The target was an Hpt domain-containing protein from Eubacteriales.

Target sequence: MDKEVFLALLEDSGVNISQALGRFMGNEALFLSFIGKLPEKLQFEPILQALEQEDEEEFYMRVHGLKGMAGNLSIESIHDCAQAILVEFRASKFQNKKKLLSLVEEARRESESLSDLIQQYQKEEKA

Starting nanobody, numbered sequentially: QVQLQESGGGLVQPGGSLRLSCAASGFDIGLRIMNWVRQAPGEGREWVSSIEAIGGRKYYADSVKGRFTIARDNVKNTLYLLMDSLKSDDTAVYYCARLRGLFRAGLGRAVSWGQGTQVTVSS

Folding the sequences together gives this model.
């Protein structure tokens, strides 16, 4: 997969490429370096465990971290999903776990699609 | 210039079938993630289906899974939505779209839309 196609697919997956490059002062290679580490950092098991255990501090910390990381890389799709989780959590904590789980699952699906794309690009670059 | 043009909508009875087409120009649909979105009268937009570039993984909203099929023809640069077992709840204007995000996350961040094609399912 050539880089221009990869960047276009990142945008389709929810990354605001123009904004991201602005934040990295035009350093595309540095931005792509951070993007390349996302599959390792987009781990949802700790969030799901905190939800299962009703661990308020851990759940908040993990989702807030996800929102911050997504925001820093201009991943608008994941940022918006994380924000929606936080809004529900602040309103009802674990009183509406079914809704929280649904919102977390949406964020996870977006993240898995993005991770698959990144891993596909990395595998093809090594070939 | 990116353009998307839907066609193939119409009036159909419950249980019927339709094939929607979306002719694209200004970009290669084989290299982009393509989406179908619908909007019923007086309601918000609803994500219906997506197809990923290269490899072509397909995703469907629960409300249409098993009844609708997304497809594309890269030679004709055309996206399709094959709709079977149509219900009155499927009545909407259907759009093909480029979004920034998949599923519901992309609905608020559209990059480009077609003009839409009306699908009406009535007894």
């Amino acid at each position: 997969m050539d880089k221009e196609v990869f960047l276009a697919l990142l945008e389709d997956s929810g990354v605001n490429i123009s904004q991201a490059l602005g934040r990295f002062m035009g350093n595309e290679a540095l931005f792509l370096s951070f993007i390349g580490k996302l599959p390792e950092k987009l781990q949802f098991e700790p969030i799901l465990q905190a939800l299962e255990q009703e661990d308020e501090e851990e759940f908040y910390m993990r989702v807030h971290g996800l929102k911050g990381m997504a925001g820093n890389l201009s991943i608008e799709s994941i940022h918006d999903c994380a924000q929606a989780i936080l809004v529900e959590f602040r309103a009802s904590k674990f009183q509406n776990k079914k809704k929280l789980l649904s919102l977390v699952e949406e964020a996870r699906r977006e993240s898995e699609s993005l991770s698959d794309l990144i891993q596909q690009y990395q595998k093809e670059e090594k070939a | 210039q990116v353009q998307l043009q839907e066609s193939g909508g119409g009036l159909v009875q419950p249980g019927g079938s339709l094939r929607l087409s979306c002719a694209a120009s200004g970009f290669d649909i084989g290299l982009r993630i393509m989406n179908w979105v619908r909007q019923a009268p007086g309601e918000g937009r609803e994500w219906v289906s997506s197809i990923e570039a290269i490899g072509g993984r397909k995703y469907y909203a629960d409300s249409v899974k098993g009844r609708f099929t997304i497809a594309r023809d890269n030679v004709k640069n055309t996206l399709y939505l094959l709709m079977d077992s149509l219900k009155s709840d499927d009545t909407a204007v259907y759009y093909c779209a480029r979004l920034r995000g998949l599923f519901r996350a992309g609905l608020g961040r559209a990059v480009s839309w077609g003009q839409g094609t009306q699908v009406t399912v009535s007894s």

All structures and binding outcomes here were computed rather than measured.

The first design was G101N+R109Y. The binder's G101 shared a backbone hydrogen bond with target D12, and its R109 formed salt bridges with target E76 and D80. With these swaps, predicted binding appeared greatly diminished. The variant could not be placed reliably. Lost glycine flexibility or lost charge pairing may have been responsible.

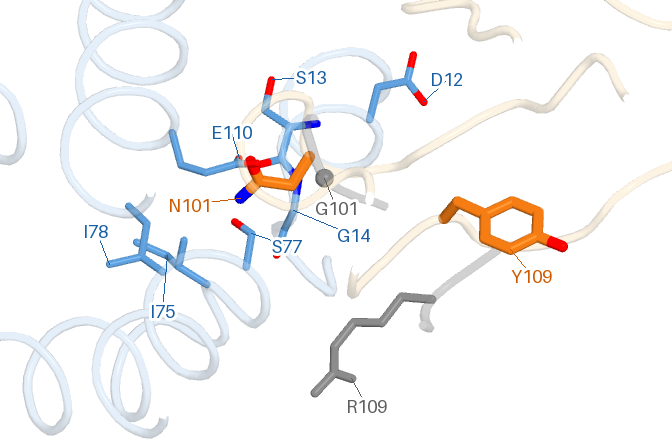
G101N+R109Y overlaid on the starting pose near target D12, S77 and E110, with old side chains gray, new ones orange and target residues blue. In every panel, a dashed line is a polar contact in that particular model; the text follows the consensus of the predictions, so the two can differ.

In E52T+F103S, the binder gave up E52, hydrogen-bonded to target S113, and F103, which lay against target R109 and E110. Modelled engagement with the target intensified, and this design became the baseline for further swaps. The smaller side chains only grazed the target, but binder W47 now met target R109, and binder I54 met target D116 and L117. Shedding bulk or negative charge may have allowed a closer fit to this acidic surface, though neither swap was tested alone.

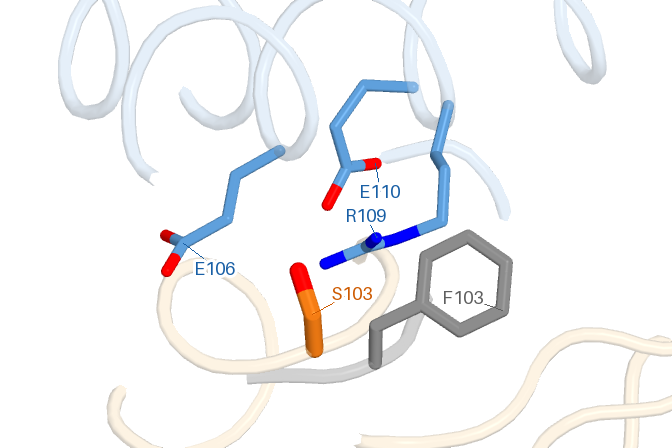
F103S beside target E106, R109 and E110.

I54G+L99I changed binder I54, which rested against target M1, D116, L117 and Q120, and binder L99, which brushed target D12. The predicted advantage went to the baseline. G54 kept no stable contact, while I99 still brushed D12. Losing the isoleucine's packing was the likelier cause, although the swaps were not separated.

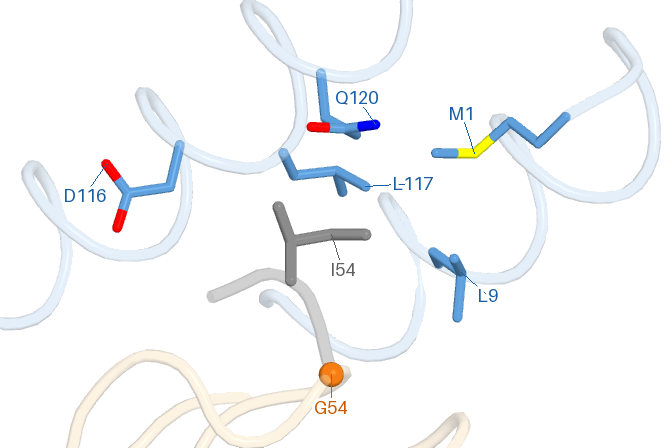
I54G among target M1, L9, D116, L117 and Q120.

I29V shortened a CDR1 residue that had no lasting contact with the target. The computed outcome was no real change in binding, and the swap was not kept. Valine also stayed clear of the target, which probably explained the indifference.

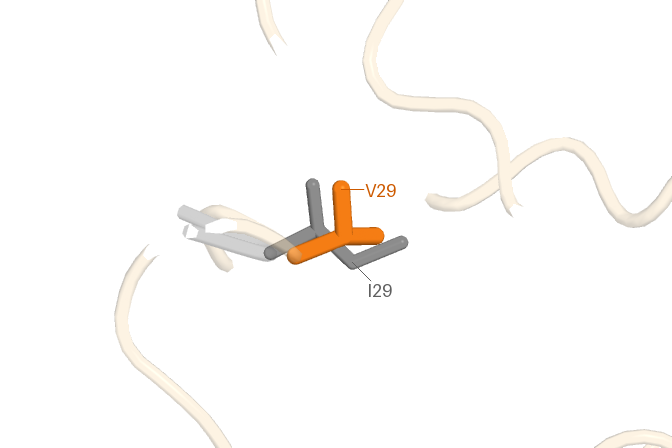
I29V, with no target residue near enough to draw.

L102R replaced a CDR3 leucine that nestled against target R109 and E110 and hydrogen-bonded to E110 through its backbone. Relative to the baseline, the predicted result was a large loss. No dependable pose emerged; a long, charged side chain may not have fitted the leucine's space, even on an acidic target.

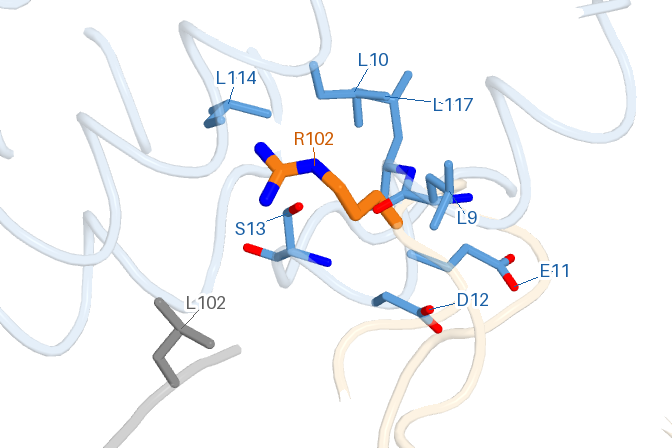
L102R overlaid on the baseline pose near target L9, S13, L114 and L117.

R57D+L102N changed the same leucine along with binder R57, which formed salt bridges with target E112 and D116. The pair sharply weakened modelled binding. The complex was too uncertain to read, but aspartate plausibly repelled those acids, and asparagine may have been too polar to replace leucine.

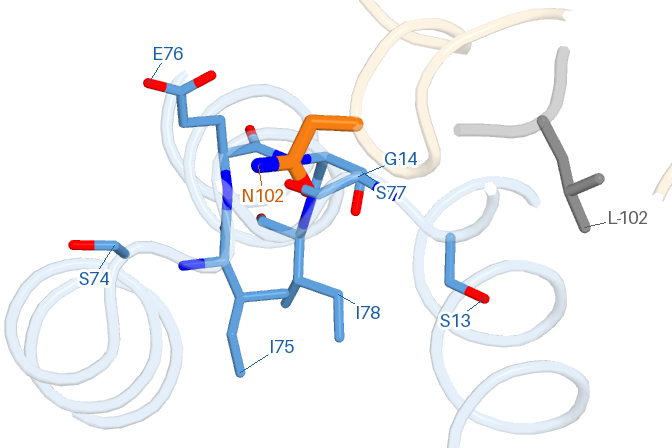
L102N overlaid on the baseline pose near target S13, G14, E76 and S77.

R32K altered a CDR1 arginine that formed a salt bridge with target D12. In its presence, predicted binding appeared enhanced, and the swap joined the baseline. Lysine kept the bridge and also pressed against D12, while binder R98 gained its own bridge to that aspartate. The slimmer cation may have made room for this arrangement, despite some packing lost elsewhere.

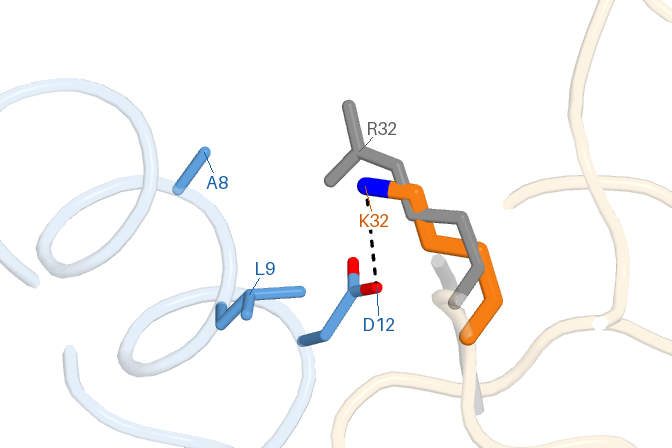
R32K beside target A8, L9 and D12.

R57Y+R109H removed binder R57, paired with target E112 and D116, and binder R109, which paired with target D80 and leaned on E76 and S77. The variant's computed engagement faded steeply. It found no trustworthy placement, perhaps because largely neutral rings could not replace cations facing these acidic patches.

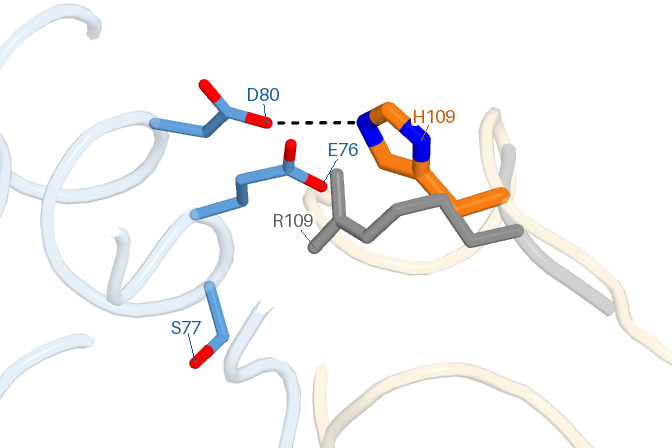
R109H beside target E76, S77 and D80.

R104Y exchanged a CDR3 arginine that lay along target E106 in a salt bridge. The baseline held a large advantage in predicted binding. Tyrosine touched target A84 instead, suggesting that the rigid ring could not settle beside E106.

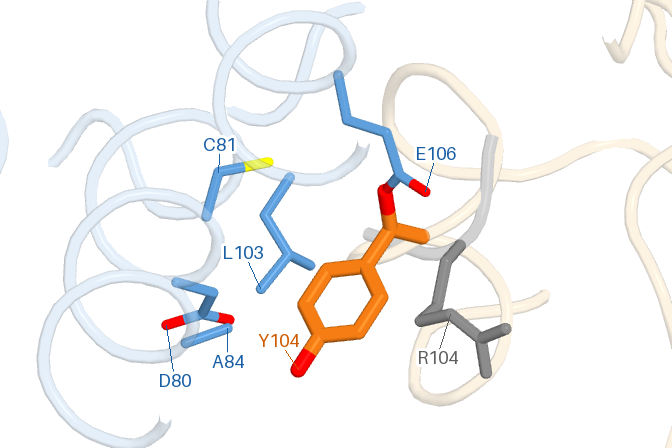
R104Y among target D80, C81, A84 and E106.

R57Y+A105V again removed the binder's bridges to target E112 and D116, and enlarged an alanine that skimmed target S77, C81, E106 and E110. The modelled outcome was a severe loss of binding. With no reliable pose, crowding by valine could not be distinguished from a poor fit of tyrosine.

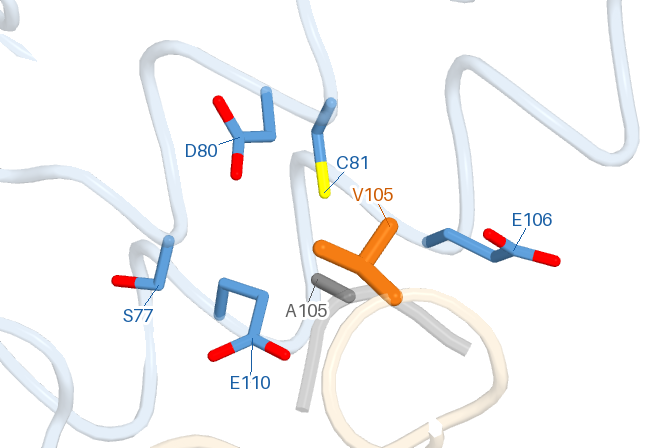
A105V among target S77, C81, E106 and E110.

R104Q returned to the binder arginine paired with target E106. Compared with the baseline, the predicted result was a gain, and the swap was carried forward. Q104 hydrogen-bonded to E106 through its backbone. Binder S103 gained contact with target E106 and a hydrogen bond to target R109, and binder R100 gained a backbone bond with target G14. A flexible, neutral side chain apparently let the loop sit better, outweighing the lost salt bridge.

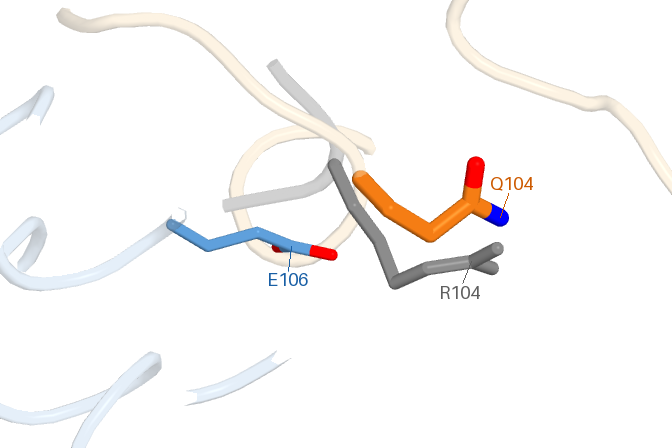
R104Q beside target E106.

S103Y replaced the binder serine that now touched target E106 and R109. It greatly weakened computed binding. Tyrosine contacted target D80, C81, E106 and E110, but binder R100 lost its hydrogen bonds to target E11 and G14. The ring probably displaced the loop, so new local contacts came at a cost elsewhere.

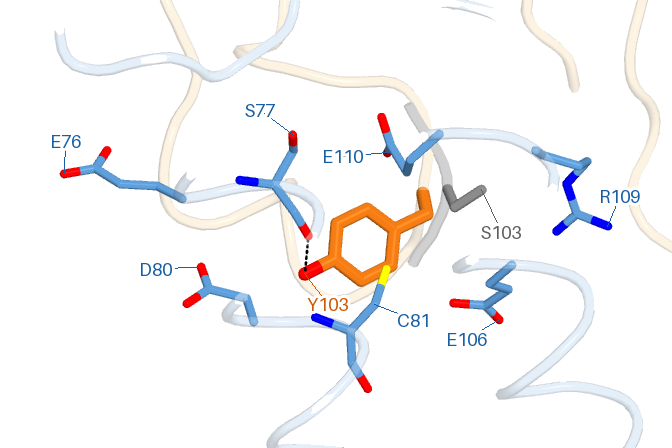
S103Y among target D80, C81, E106, R109 and E110.

R100L+R109K changed binder R100, which bonded to the target backbone at E11, G14 and V15 and bridged to E76, and binder R109, which bridged to target D80 and E110. With both present, predicted binding appeared much diminished. Leucine made only glancing contacts, lysine paired with target E76 and D80, and binder I54 slipped off target D116 and L117. The binder may have shifted as a whole, though neither swap could be singled out.

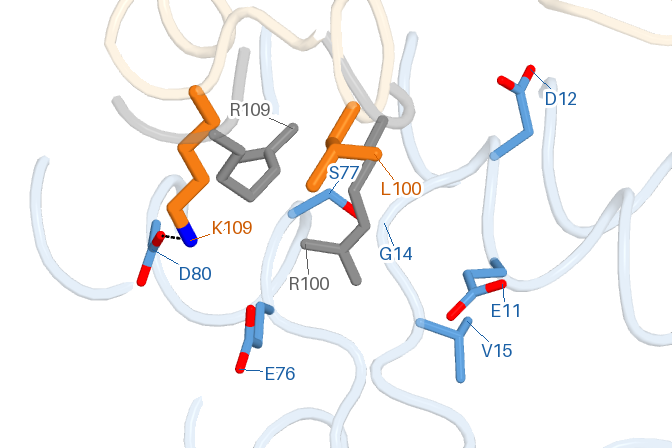
R100L+R109K near target E11, G14, E76 and D80.

R100Q changed only the binder arginine that linked target E76 with the backbone around G14. Modelled engagement remained steady, and the baseline stood. Glutamine merely skirted target E11 through G14 and S77, so the arginine's bonds were probably worth less than they looked.

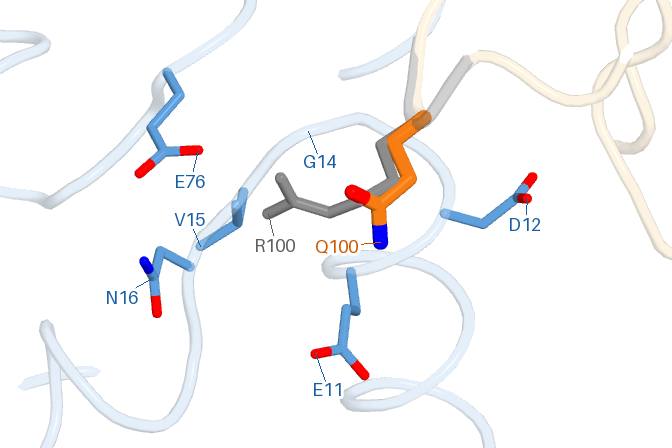
R100Q near target E11, G14, V15 and E76.

Y59M replaced a CDR2 tyrosine that lay against target R109 and hydrogen-bonded to target E112. In predicted binding, the baseline came out ahead. Methionine preserved the R109 contact but lacked a hydroxyl for E112, suggesting that this bond, or the ring presenting it, mattered.

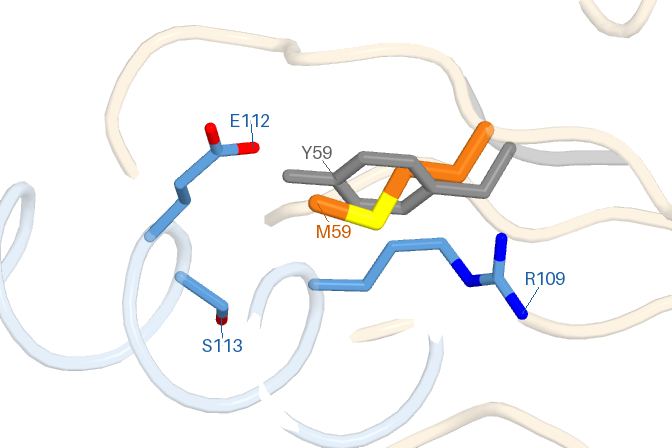
Y59M beside target R109, E112 and S113.

R100Y+S103R altered the binder arginine by target G14 and E76 and the binder serine bonded to target R109. The computed outcome was a heavy loss of binding. No credible pose remained to explain it. Bulk at binder position 103 would have echoed S103Y, but the new tyrosine could also have contributed.

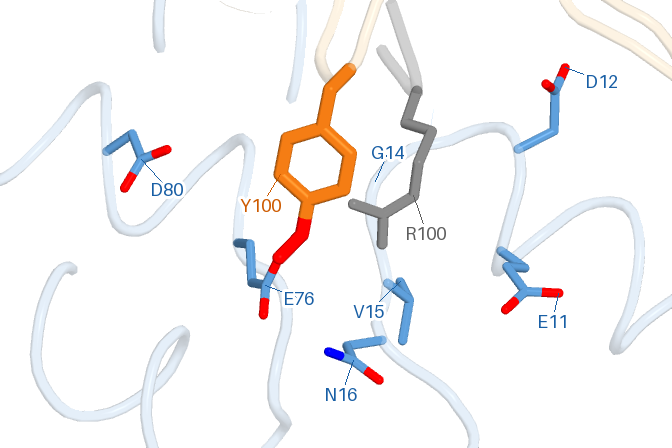
R100Y near target E11, G14, E76 and D80.

R100K put a different cation in place of the binder arginine that bridged to target E76. Against the baseline, the predicted result was a wash, and arginine stayed. Like glutamine, lysine only brushed target E11 through G14 and S77, implying that other long polar side chains could serve here.

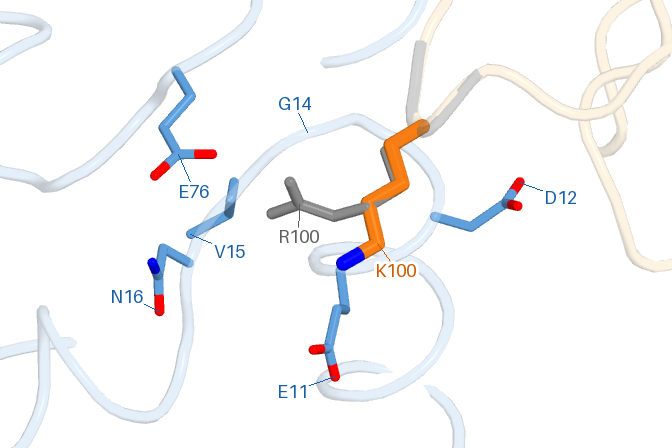
R100K near target E11, G14, V15 and E76.

R57N shortened and neutralized the binder residue bridging to target E112 and D116. It left modelled binding essentially unchanged and was not adopted. Asparagine hydrogen-bonded to D116, while the backbones of binder L102 and S103 gained bonds to target R109 and E110, respectively. These may have offset the lost charge pairing.

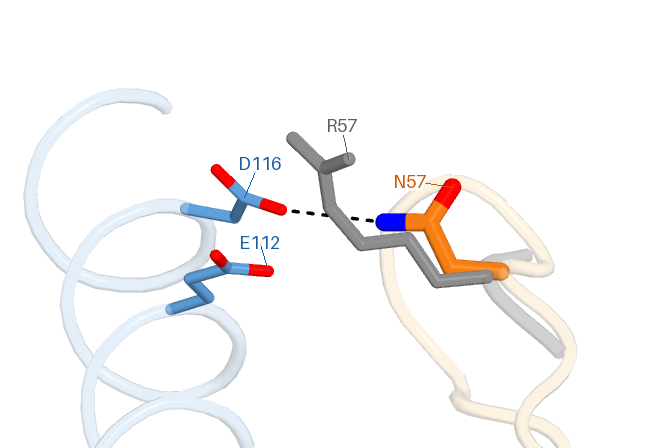
R57N beside target E112 and D116.

The best design carried R32K+E52T+F103S+R104Q and was predicted to bind far better than the start, with a confidently modelled interface.

Final sequence: QVQLQESGGGLVQPGGSLRLSCAASGFDIGLKIMNWVRQAPGEGREWVSSITAIGGRKYYADSVKGRFTIARDNVKNTLYLLMDSLKSDDTAVYYCARLRGLSQAGLGRAVSWGQGTQVTVSS

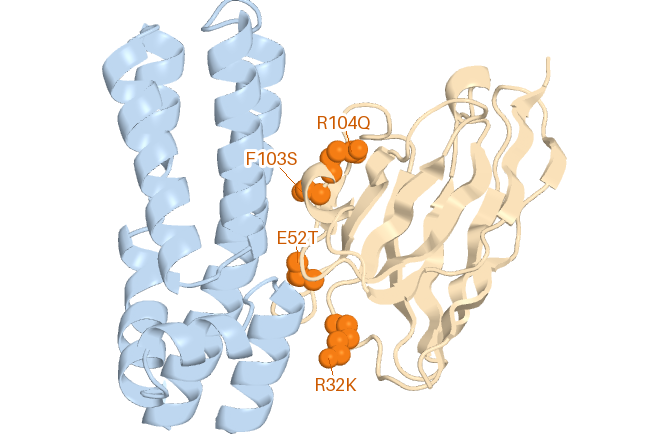
The final complex, with the target pale blue, the binder pale orange and the changed side chains as orange spheres.

Overall, the predictions favored a binder that met this acidic surface with well-placed cations and a closely seated CDR3. Target D12 was held by binder K32 and R98 and the backbones of I33 and G101. Hydrophobic binder I54 covered target L9 and L117, while binder W47, Y59 and L102 gathered around target R109, with the tyrosine also bonding to target E112. Near target E106, the preferred binder residues were a small serine at 103, a neutral, flexible glutamine at 104 and an alanine at 105. Binder R109 paired with target D80 and E110, though it, G101 and A105 were changed only alongside other residues.

Not every salt bridge was needed, since binder position 57 tolerated asparagine and position 100 tolerated glutamine or lysine. The predictions disfavored tyrosine at binder positions 103 and 104, arginine at 102 and methionine at 59, along with designs that stripped the side chain from 54 or put an acid or a ring at 57.